# Substitutions in a minibinder against a *Burkholderia dolosa* inclusion body protein

Target, inclusion body protein from *Burkholderia dolosa*: MSDNFRPSIIDVAILVDAPRIKYYYGANHAKDNVNFSDYVGVGNNGDGGSFIYMVTTWRDAQNEGGSELSIYGEVRNKIRWRMRSLSMGGIADAMSRNEPPVAFQAAIRGFVFSGGDAYKEYITTPVKKTETVKSWGFDQNGNLVQQDINDTYWESEVIKPGFGNQNNQRVNITYHTPFNILCNCQDCNDGTHGGGGGGGNGCGGYTYDPFIVTQG

Starting minibinder: MIRFRVITSDEPDQLFAEEVLRTLEEIAFIFPVENEEERAKKIIKVFKKIMKGRVKDYKLIVEDEDE

Here is the predicted structure of the unmutated complex.
Amino acid sequence: MSDNFRPSIIDVAILVDAPRIKYYYGANHAKDNVNFSDYVGVGNNGDGGSFIYMVTTWRDAQNEGGSELSIYGEVRNKIRWRMRSLSMGGIADAMSRNEPPVAFQAAIRGFVFSGGDAYKEYITTPVKKTETVKSWGFDQNGNLVQQDINDTYWESEVIKPGFGNQNNQRVNITYHTPFNILCNCQDCNDGTHGGGGGGGNGCGGYTYDPFIVTQG
Amino acid sequence: MIRFRVITSDEPDQLFAEEVLRTLEEIAFIFPVENEEERAKKIIKVFKKIMKGRVKDYKLIVEDEDE
Repeated sequence: MSDNFRPSIIDVAILVDAPRIKYYYGANHAKDNVNFSDYVGVGNNGDGGSFIYMVTTWRDAQNEGGSELSIYGEVRNKIRWRMRSLSMGGIADAMSRNEPPVAFQAAIRGFVFSGGDAYKEYITTPVKKTETVKSWGFDQNGNLVQQDINDTYWESEVIKPGFGNQNNQRVNITYHTPFNILCNCQDCNDGTHGGGGGGGNGCGGYTYDPFIVTQG
Repeated sequence: MIRFRVITSDEPDQLFAEEVLRTLEEIAFIFPVENEEERAKKIIKVFKKIMKGRVKDYKLIVEDEDE
């Protein structure tokens, strides 16, 4: 096969240890759904890891497994971000404290780019998309069944390489990704620690800063 | 077939490490990879990166079953 062929889609999975973020940074009452000015930055004070782990299908990337993944995208590549909470850590932590286990979810709220609109020369604005896809499973009688599930992701397309094609010039696009941690814990439902957090439900609003690099 | 197991020093770390390992295995099936060894190398690399500083004492066991 041609080594020049590249997949048109770059999938990025953002794995969030939501229980650890909640317990380390605390719940909060972030409310700014426009500028996300009151979202709490994770990893900001040199306190160790952000508890966010980025994994990609794309072979041309750096810092996979950490929170500052760099994707080296080319024109016509579509970048798709999906966020998923690591829920078993929260269950284990609750058990170690003799507390009821709580399921955690994490969801992207948007993208905020450094330099205002400068990114628009190189990538389209990420937009949230939902697709219905088929998923296999077993029903309560053990029969193999296929059912529709929703696949939700944020998508951007690389529309221009960096400066010229000489020496593979690159443009580094820095951004942060506001997200909410959602849980059905008693404290969040009762408003005991943060009163329902950002977005109306859950443990709060948080953000972190990965990278996109466009290249030719 | 290459299979993975992880052993840690306590139950909270065990549950976390197992979830990470299973999640990485799910993600690795979307790679355009030609062989099992390349997929396994990626899982091992990323798993170790995630465990670094988060789970101090673990042993990742890689088993290659006969085909």

Every structure and effect on binding described here comes from computation, not experiment.

## F16H and I30Y

The starting design is the first reference. In its first helix, binder F16 rests against target Y53 and L86, and binder I30 against target T57. Modelled in complex with the target, the F16H/I30Y candidate is seemingly a weaker binder. The pose shifts, H16 only grazes target I91, and Y30 finds no steady partner. More polar rings may suit these sites less well, though neither substitution is tested alone.

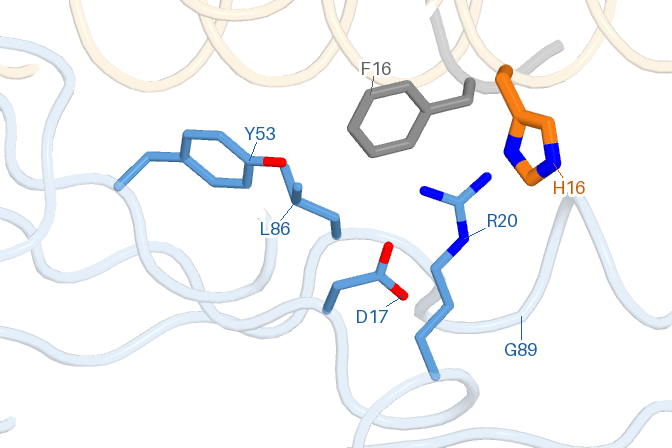
F16H near target Y53 and L86, with the old side chain gray, the new one orange and target residues blue. Throughout, dashed lines are the polar contacts of just the one model drawn; the discussion ignores those that don't recur across predictions.

## T23D and F31H

Binder T23 touches target L15, while F31, in the loop after the first helix, meets target T57. The model says this pair greatly weakens the interface. No reliable pose emerges. Placing a carboxylate against leucine is a plausible cost, as is making position 31 more polar.

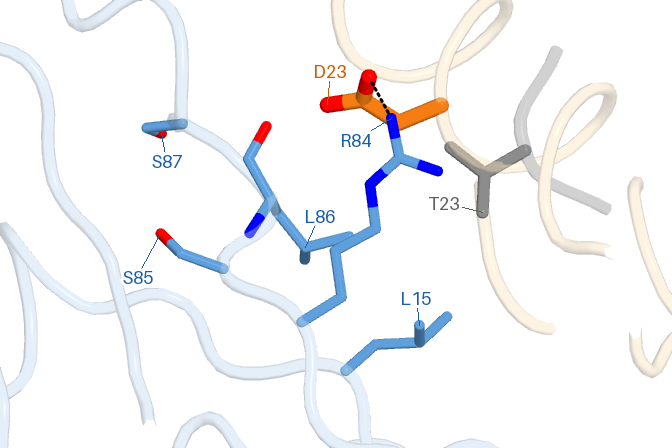
T23D beside target L15, R84 and L86.

## L15M and L24H

Both leucines belong to the binder's first helix: L15 contacts target M88 and A92, and L24 contacts target V55. Replacing them is predicted to weaken binding sharply, and the candidate cannot be placed with confidence. Histidine may be too polar beside valine, but the methionine could also contribute.

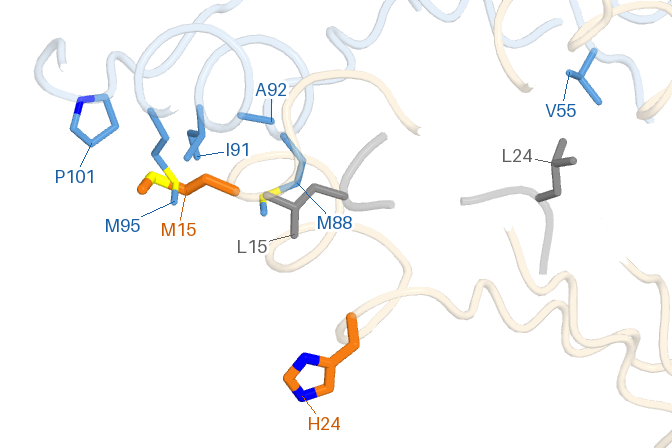
L15M and L24H laid onto the earlier pose, with target V55, M88 and A92.

## F31M and G53N

Binder F31 lies against target T57, whereas G53, in the second helix, has no steady partner. This candidate's predicted grip is tighter than before. M31 keeps the T57 contact, and N53 reaches target G48. A flexible methionine may fit more easily than a ring, and asparagine supplies a side chain where there was none. Both substitutions enter the reference.

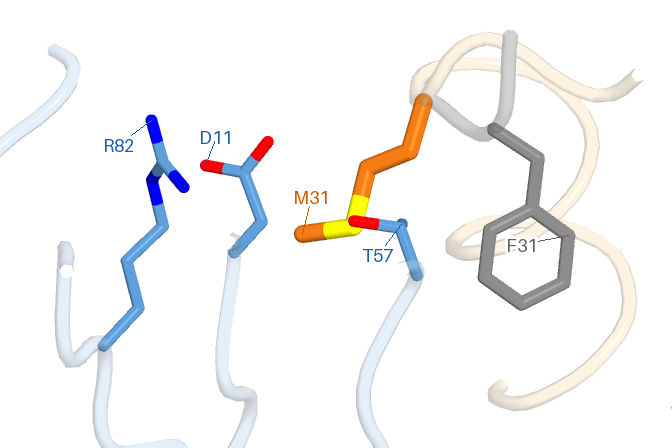
F31M near target D11, T57 and R82, with the old binder laid onto the new pose.

## T23L and I30L

Binder T23 now touches target L15 and R84, and I30 has no lasting contact. The result is a candidate expected to bind worse. L23 keeps target L15 but loses R84, while L30 remains unengaged. The larger side chain at 23 thus gains no partner in this combination, and the reference stands.

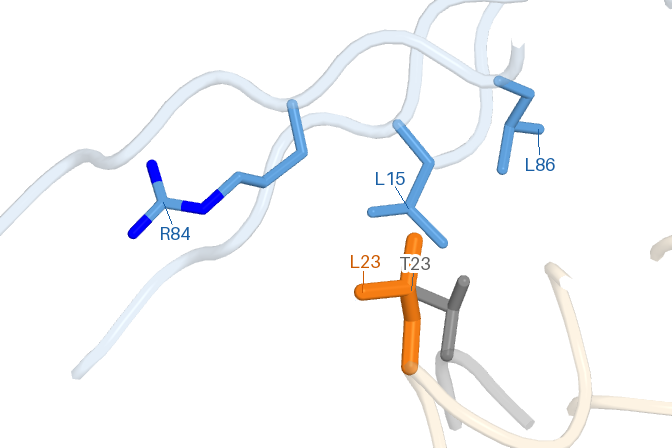
T23L among target L15, R84 and L86.

## P12A and L15E

Early in the first helix, binder P12 has no steady contact in this reference, and L15 leans on target M88. The modelled P12A/L15E candidate appears to be a far weaker binder. A12 reaches target M95, but E15 only brushes I91 and M95. The pose shifts, and binder E19 loses its hydrogen bond to the target S87 backbone. A charge probably sits poorly on this nonpolar patch.

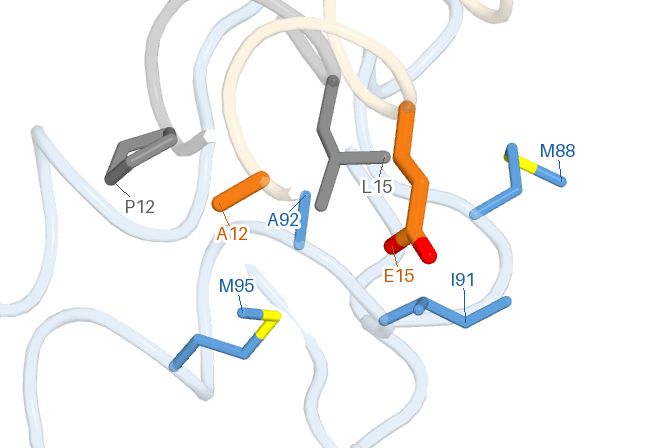
P12A and L15E near target M88, I91, A92 and M95.

## T23L and V33L

Binder T23 adjoins target L15 and R84, while loop residue V33 makes no steady contact. According to the model, these substitutions weaken the interface severely. L23 meets target L86 instead, and L33 reaches T57. Meanwhile, binder F16 leaves target Y53 and binder I50 leaves target G65. The new contacts may come at the expense of fit elsewhere.

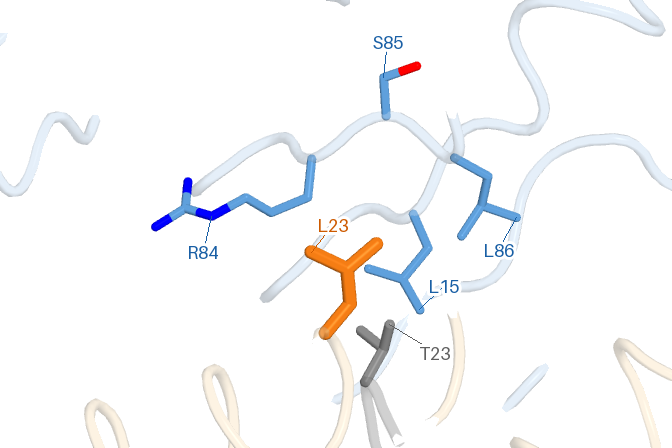
T23L with target L15, R84, S85 and L86.

## I7E, T23L and A28L

Binder I7, in the first strand, and A28, in the first helix, lack steady partners; T23 touches target L15 and R84. Together, the substitutions are predicted to strengthen binding. In a shifted pose, L23 spans target L15, R84 and L86, L28 skims V55 and T57, and E7 stays unengaged. Binder I27 and I30 gain target R84 and R82, respectively.

Since T23L also appears in two poorer candidates, its value seems to depend on the accompanying substitutions and the pose. All three are carried forward.

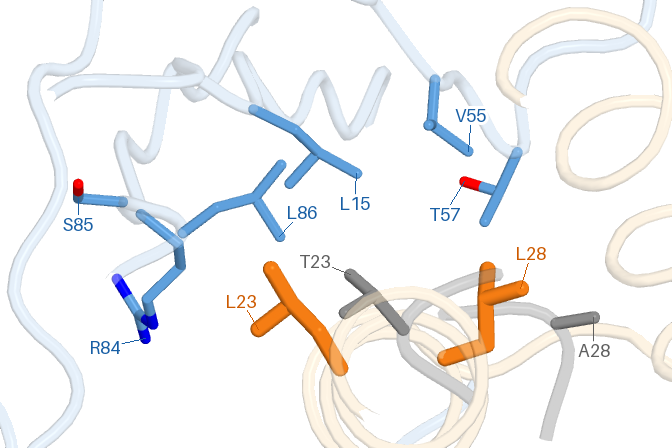
T23L and A28L near target L15, V55, T57, R84 and L86.

## F29L and I30Q

Late in the first helix, binder F29 contacts target W136 and L144, and I30 contacts target R82 and I149. The candidate's computed grip is about as tight as before. L29 disengages and Q30 only grazes target D11. However, the pose shifts, restoring binder L24 against target V55 and a salt bridge from binder E26 to target R84, which may compensate. Neither substitution is kept.

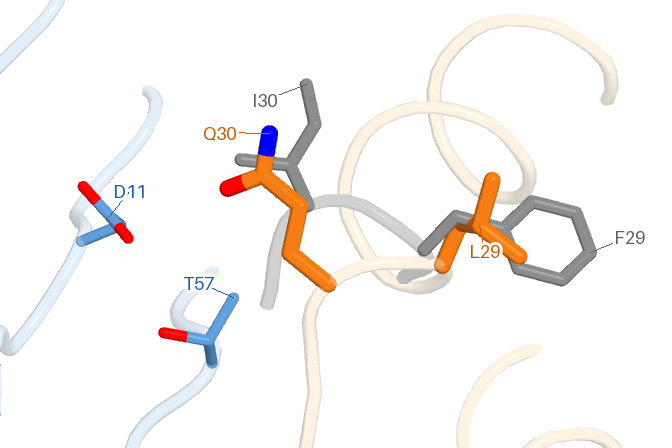
F29L and I30Q with target D11 and T57, the old binder laid onto the new pose.

## E25W, E34S and I50E

Binder E25 in the first helix touches target F138, E34 in the loop touches target F5, and I50 in the second helix touches target Y53. Here the prediction is much poorer binding, with no dependable pose. Exchanging isoleucine for a charge against an aromatic ring is one likely cost, but the three effects cannot be separated.

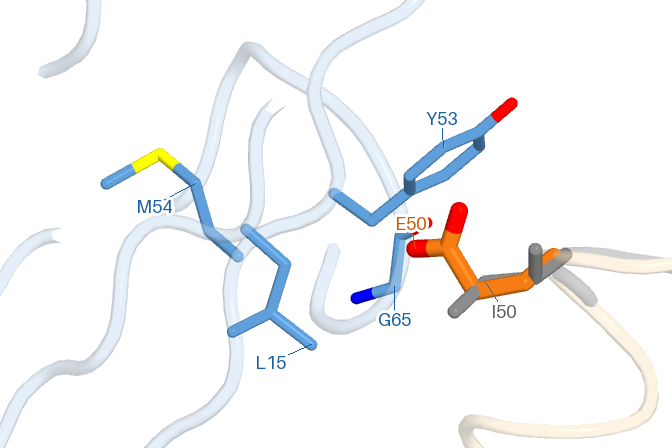
I50E laid onto the earlier pose, near target L15, Y53 and G65.

## F29R and K42Y

Binder F29 sits against target W136 and L144. K42, in the second helix, contacts target V55, hydrogen-bonds to the T56 backbone and forms a salt bridge with E64. In the modelled complex, this candidate looks a far weaker binder. R29 has no steady partner, and Y42 merely rests on target T57. Because the F29 contacts were lost earlier with little net effect, losing lysine's charge pairing and hydrogen bond is the likelier cause.

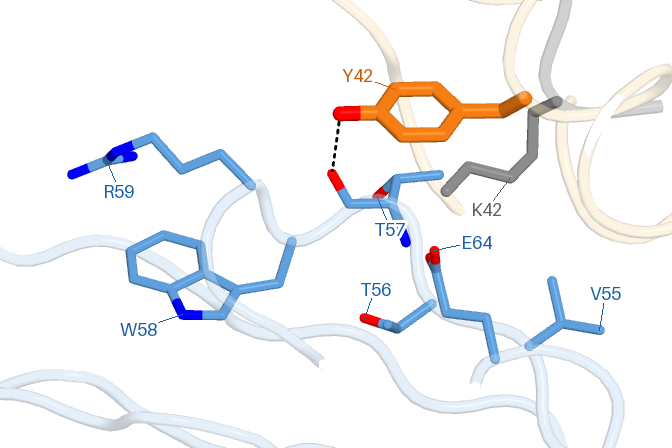
K42Y near target V55, T56, T57 and E64.

## V46A and I50M

In the second helix, binder V46 contacts target V55 and E64, and I50 contacts target Y53. The model indicates that this pair leaves the interface about as strong. A46 retains only a slight touch on target V55, while M50 keeps Y53 and adds target L15. The longer nonpolar chain may offset the shorter one. The reference is unchanged.

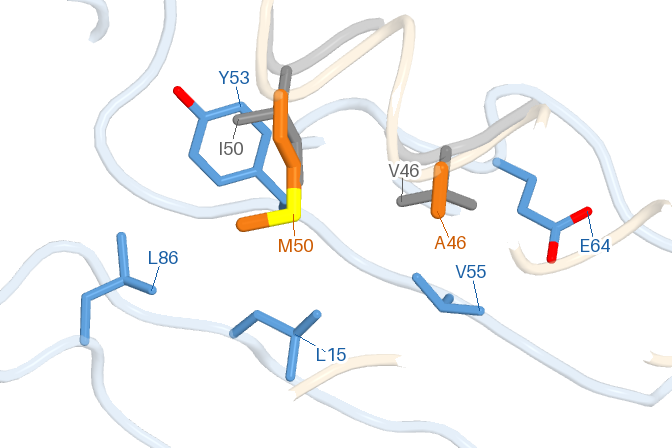
V46A and I50M near target L15, Y53, V55 and E64.

## F16A, E34A and K45R

Binder F16 touches target L86, E34 touches target F5, and K45, in the second helix, forms a salt bridge with target E64. These substitutions are predicted to leave binding much as it is. A16 disengages, A34 still meets target F5, and R45 only brushes E64. Neither the ring at 16 nor this salt bridge seems essential in this setting. None of the three is retained.

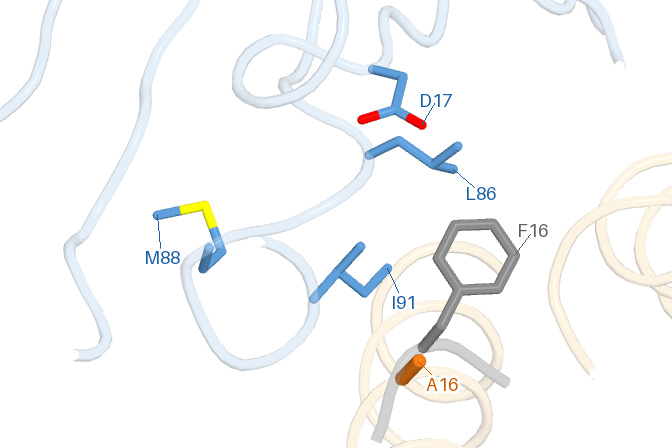
F16A near target L86, M88 and I91.

## L23G and F29A

Binder L23 spans target L15, R84 and L86, and F29 meets target W136 and L144. This candidate's predicted hold is looser than the reference's. G23 hardly reaches target L15, and A29 has no lasting contact, although binder I27 gains target A13, L15 and R82. Glycine removes the packing side chain and tends to destabilize helices, making it the more plausible cause.

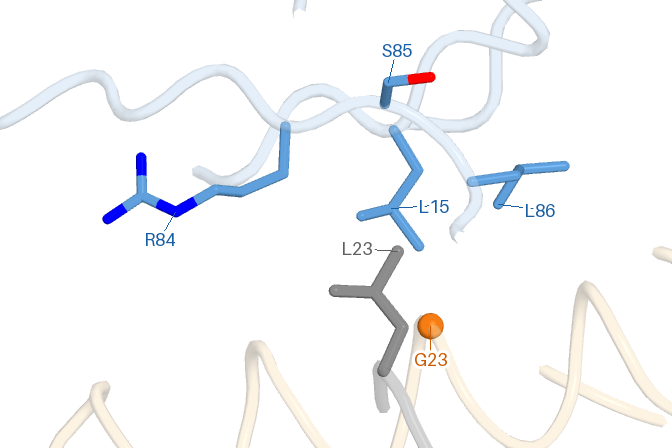
L23G beside target L15, R84 and L86.

## T8A and S9E

Binder T8 ends the first strand and S9 begins the following loop; neither has a steady target contact. The outcome is a candidate computed to bind better. The new residues also stay clear of the target, so direct contacts do not explain the gain. Nearby, binder P12 gains target M95, binder L15 gains target I91, and binder E19 hydrogen-bonds to target S87, suggesting an indirect adjustment of the first helix. Both substitutions join the reference.

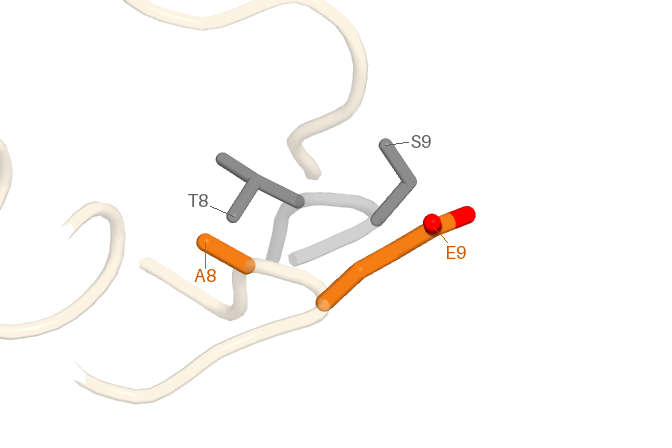
T8A and S9E, with no target residue close enough to be drawn.

## M31H and N53H

Binder M31 now nestles among target D11, V12, A13, T57 and R82. Binder N53 contacts target G49, hydrogen-bonds to Y53 and uses its backbone to bond with R20. Modelled with the target, the double histidine candidate seems a much weaker binder. The pose shifts, H31 is left with a hydrogen bond to target D11, and H53 only skims R20, G48 and Y53. The rigid rings probably reproduce neither methionine's packing nor asparagine's bonding geometry.

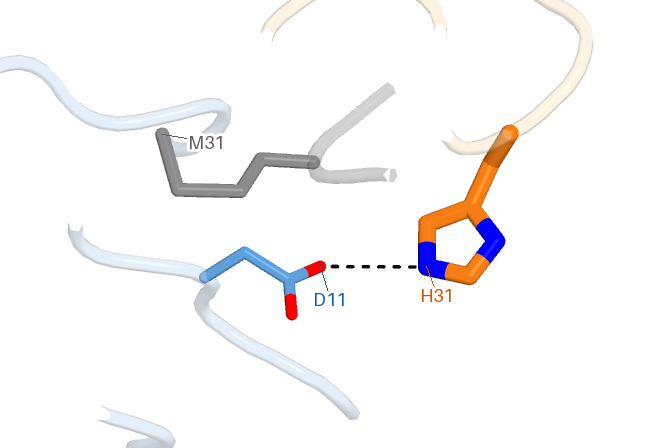
M31H with target D11, the old binder laid onto the new pose.

## I27Q and P32V

Binder I27, in the first helix, lies against target R84, and loop residue P32 against target N4 and F5. The model has this pair weakening the interface substantially. Q27 keeps target R84 and adds A13, but V32 disengages, and binder M31 loses target V12. Proline's constrained backbone may help position the loop, though added polarity at 27 could also matter.

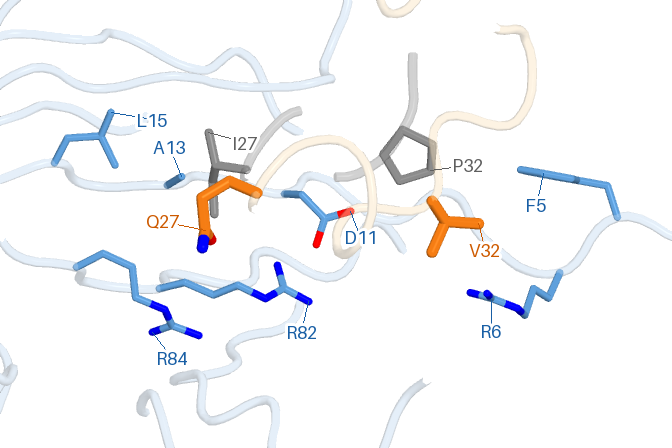
I27Q and P32V near target F5, A13 and R84.

## V20I and E34Y

Binder V20, in the first helix, only grazes target L86, and E34 contacts target F5. These substitutions are expected to weaken binding. I20 reaches target Y53 and L86, while Y34 moves to T57 and hydrogen-bonds to its backbone. The pose shifts, however, separating binder P12 from target A92 and M95, and binder L15 from target I91. Those losses may outweigh the local gains, and neither substitution is kept.

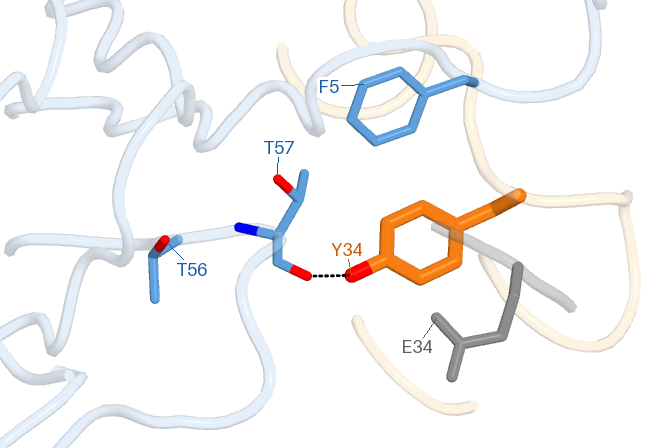
E34Y near target F5, T56 and T57.

## The resulting design

The best design is the reference established by T8A and S9E, which also carries I7E, T23L, A28L, F31M and G53N. It is predicted to bind far better than the starting design, with a confidently modelled interface.

Final minibinder: MIRFRVEAEDEPDQLFAEEVLRLLEEILFIMPVENEEERAKKIIKVFKKIMKNRVKDYKLIVEDEDE

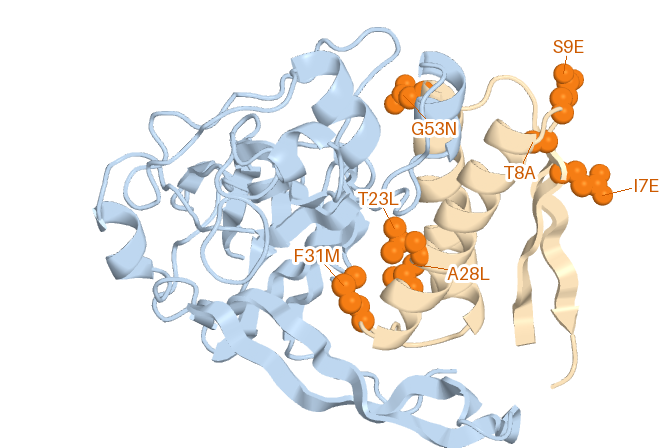
The whole final complex, with the target pale blue, the binder pale orange and side chains that differ from the start as orange spheres.

## What the predictions favor against this target

Along the binder's first helix, the predictions favor nonpolar packing: P12 and L15 against target I91, A92 and M95, L23 across target L15, R84 and L86, and I27 against target R84. Binder E19 adds hydrogen bonds to target S87 and the backbone of M88 and G89. In the following loop, they favor a flexible methionine at 31, beside target D11 to A13, T57 and R82, and proline at 32 against target N4 and F5.

The second helix combines polar and nonpolar contacts. Lysine at 42 pairs with target E64 and the T56 backbone, isoleucine or methionine at 50 covers target Y53, and asparagine at 53 hydrogen-bonds to that tyrosine. Binder R54 forms salt bridges with target D17 and D93, although no candidate tests it. Binder positions 16, 29, 30, 45 and 46 appear more forgiving in some combinations.

The predictions argue against acidic residues at binder positions 15, 23 and 50, histidine at 24, 31 and 53, glycine at 23, and replacing K42 or P32. Each of these lessons is an inference from substitutions made in groups. Throughout, a new contact appears worthwhile only when the rest of the binder stays well seated on the target.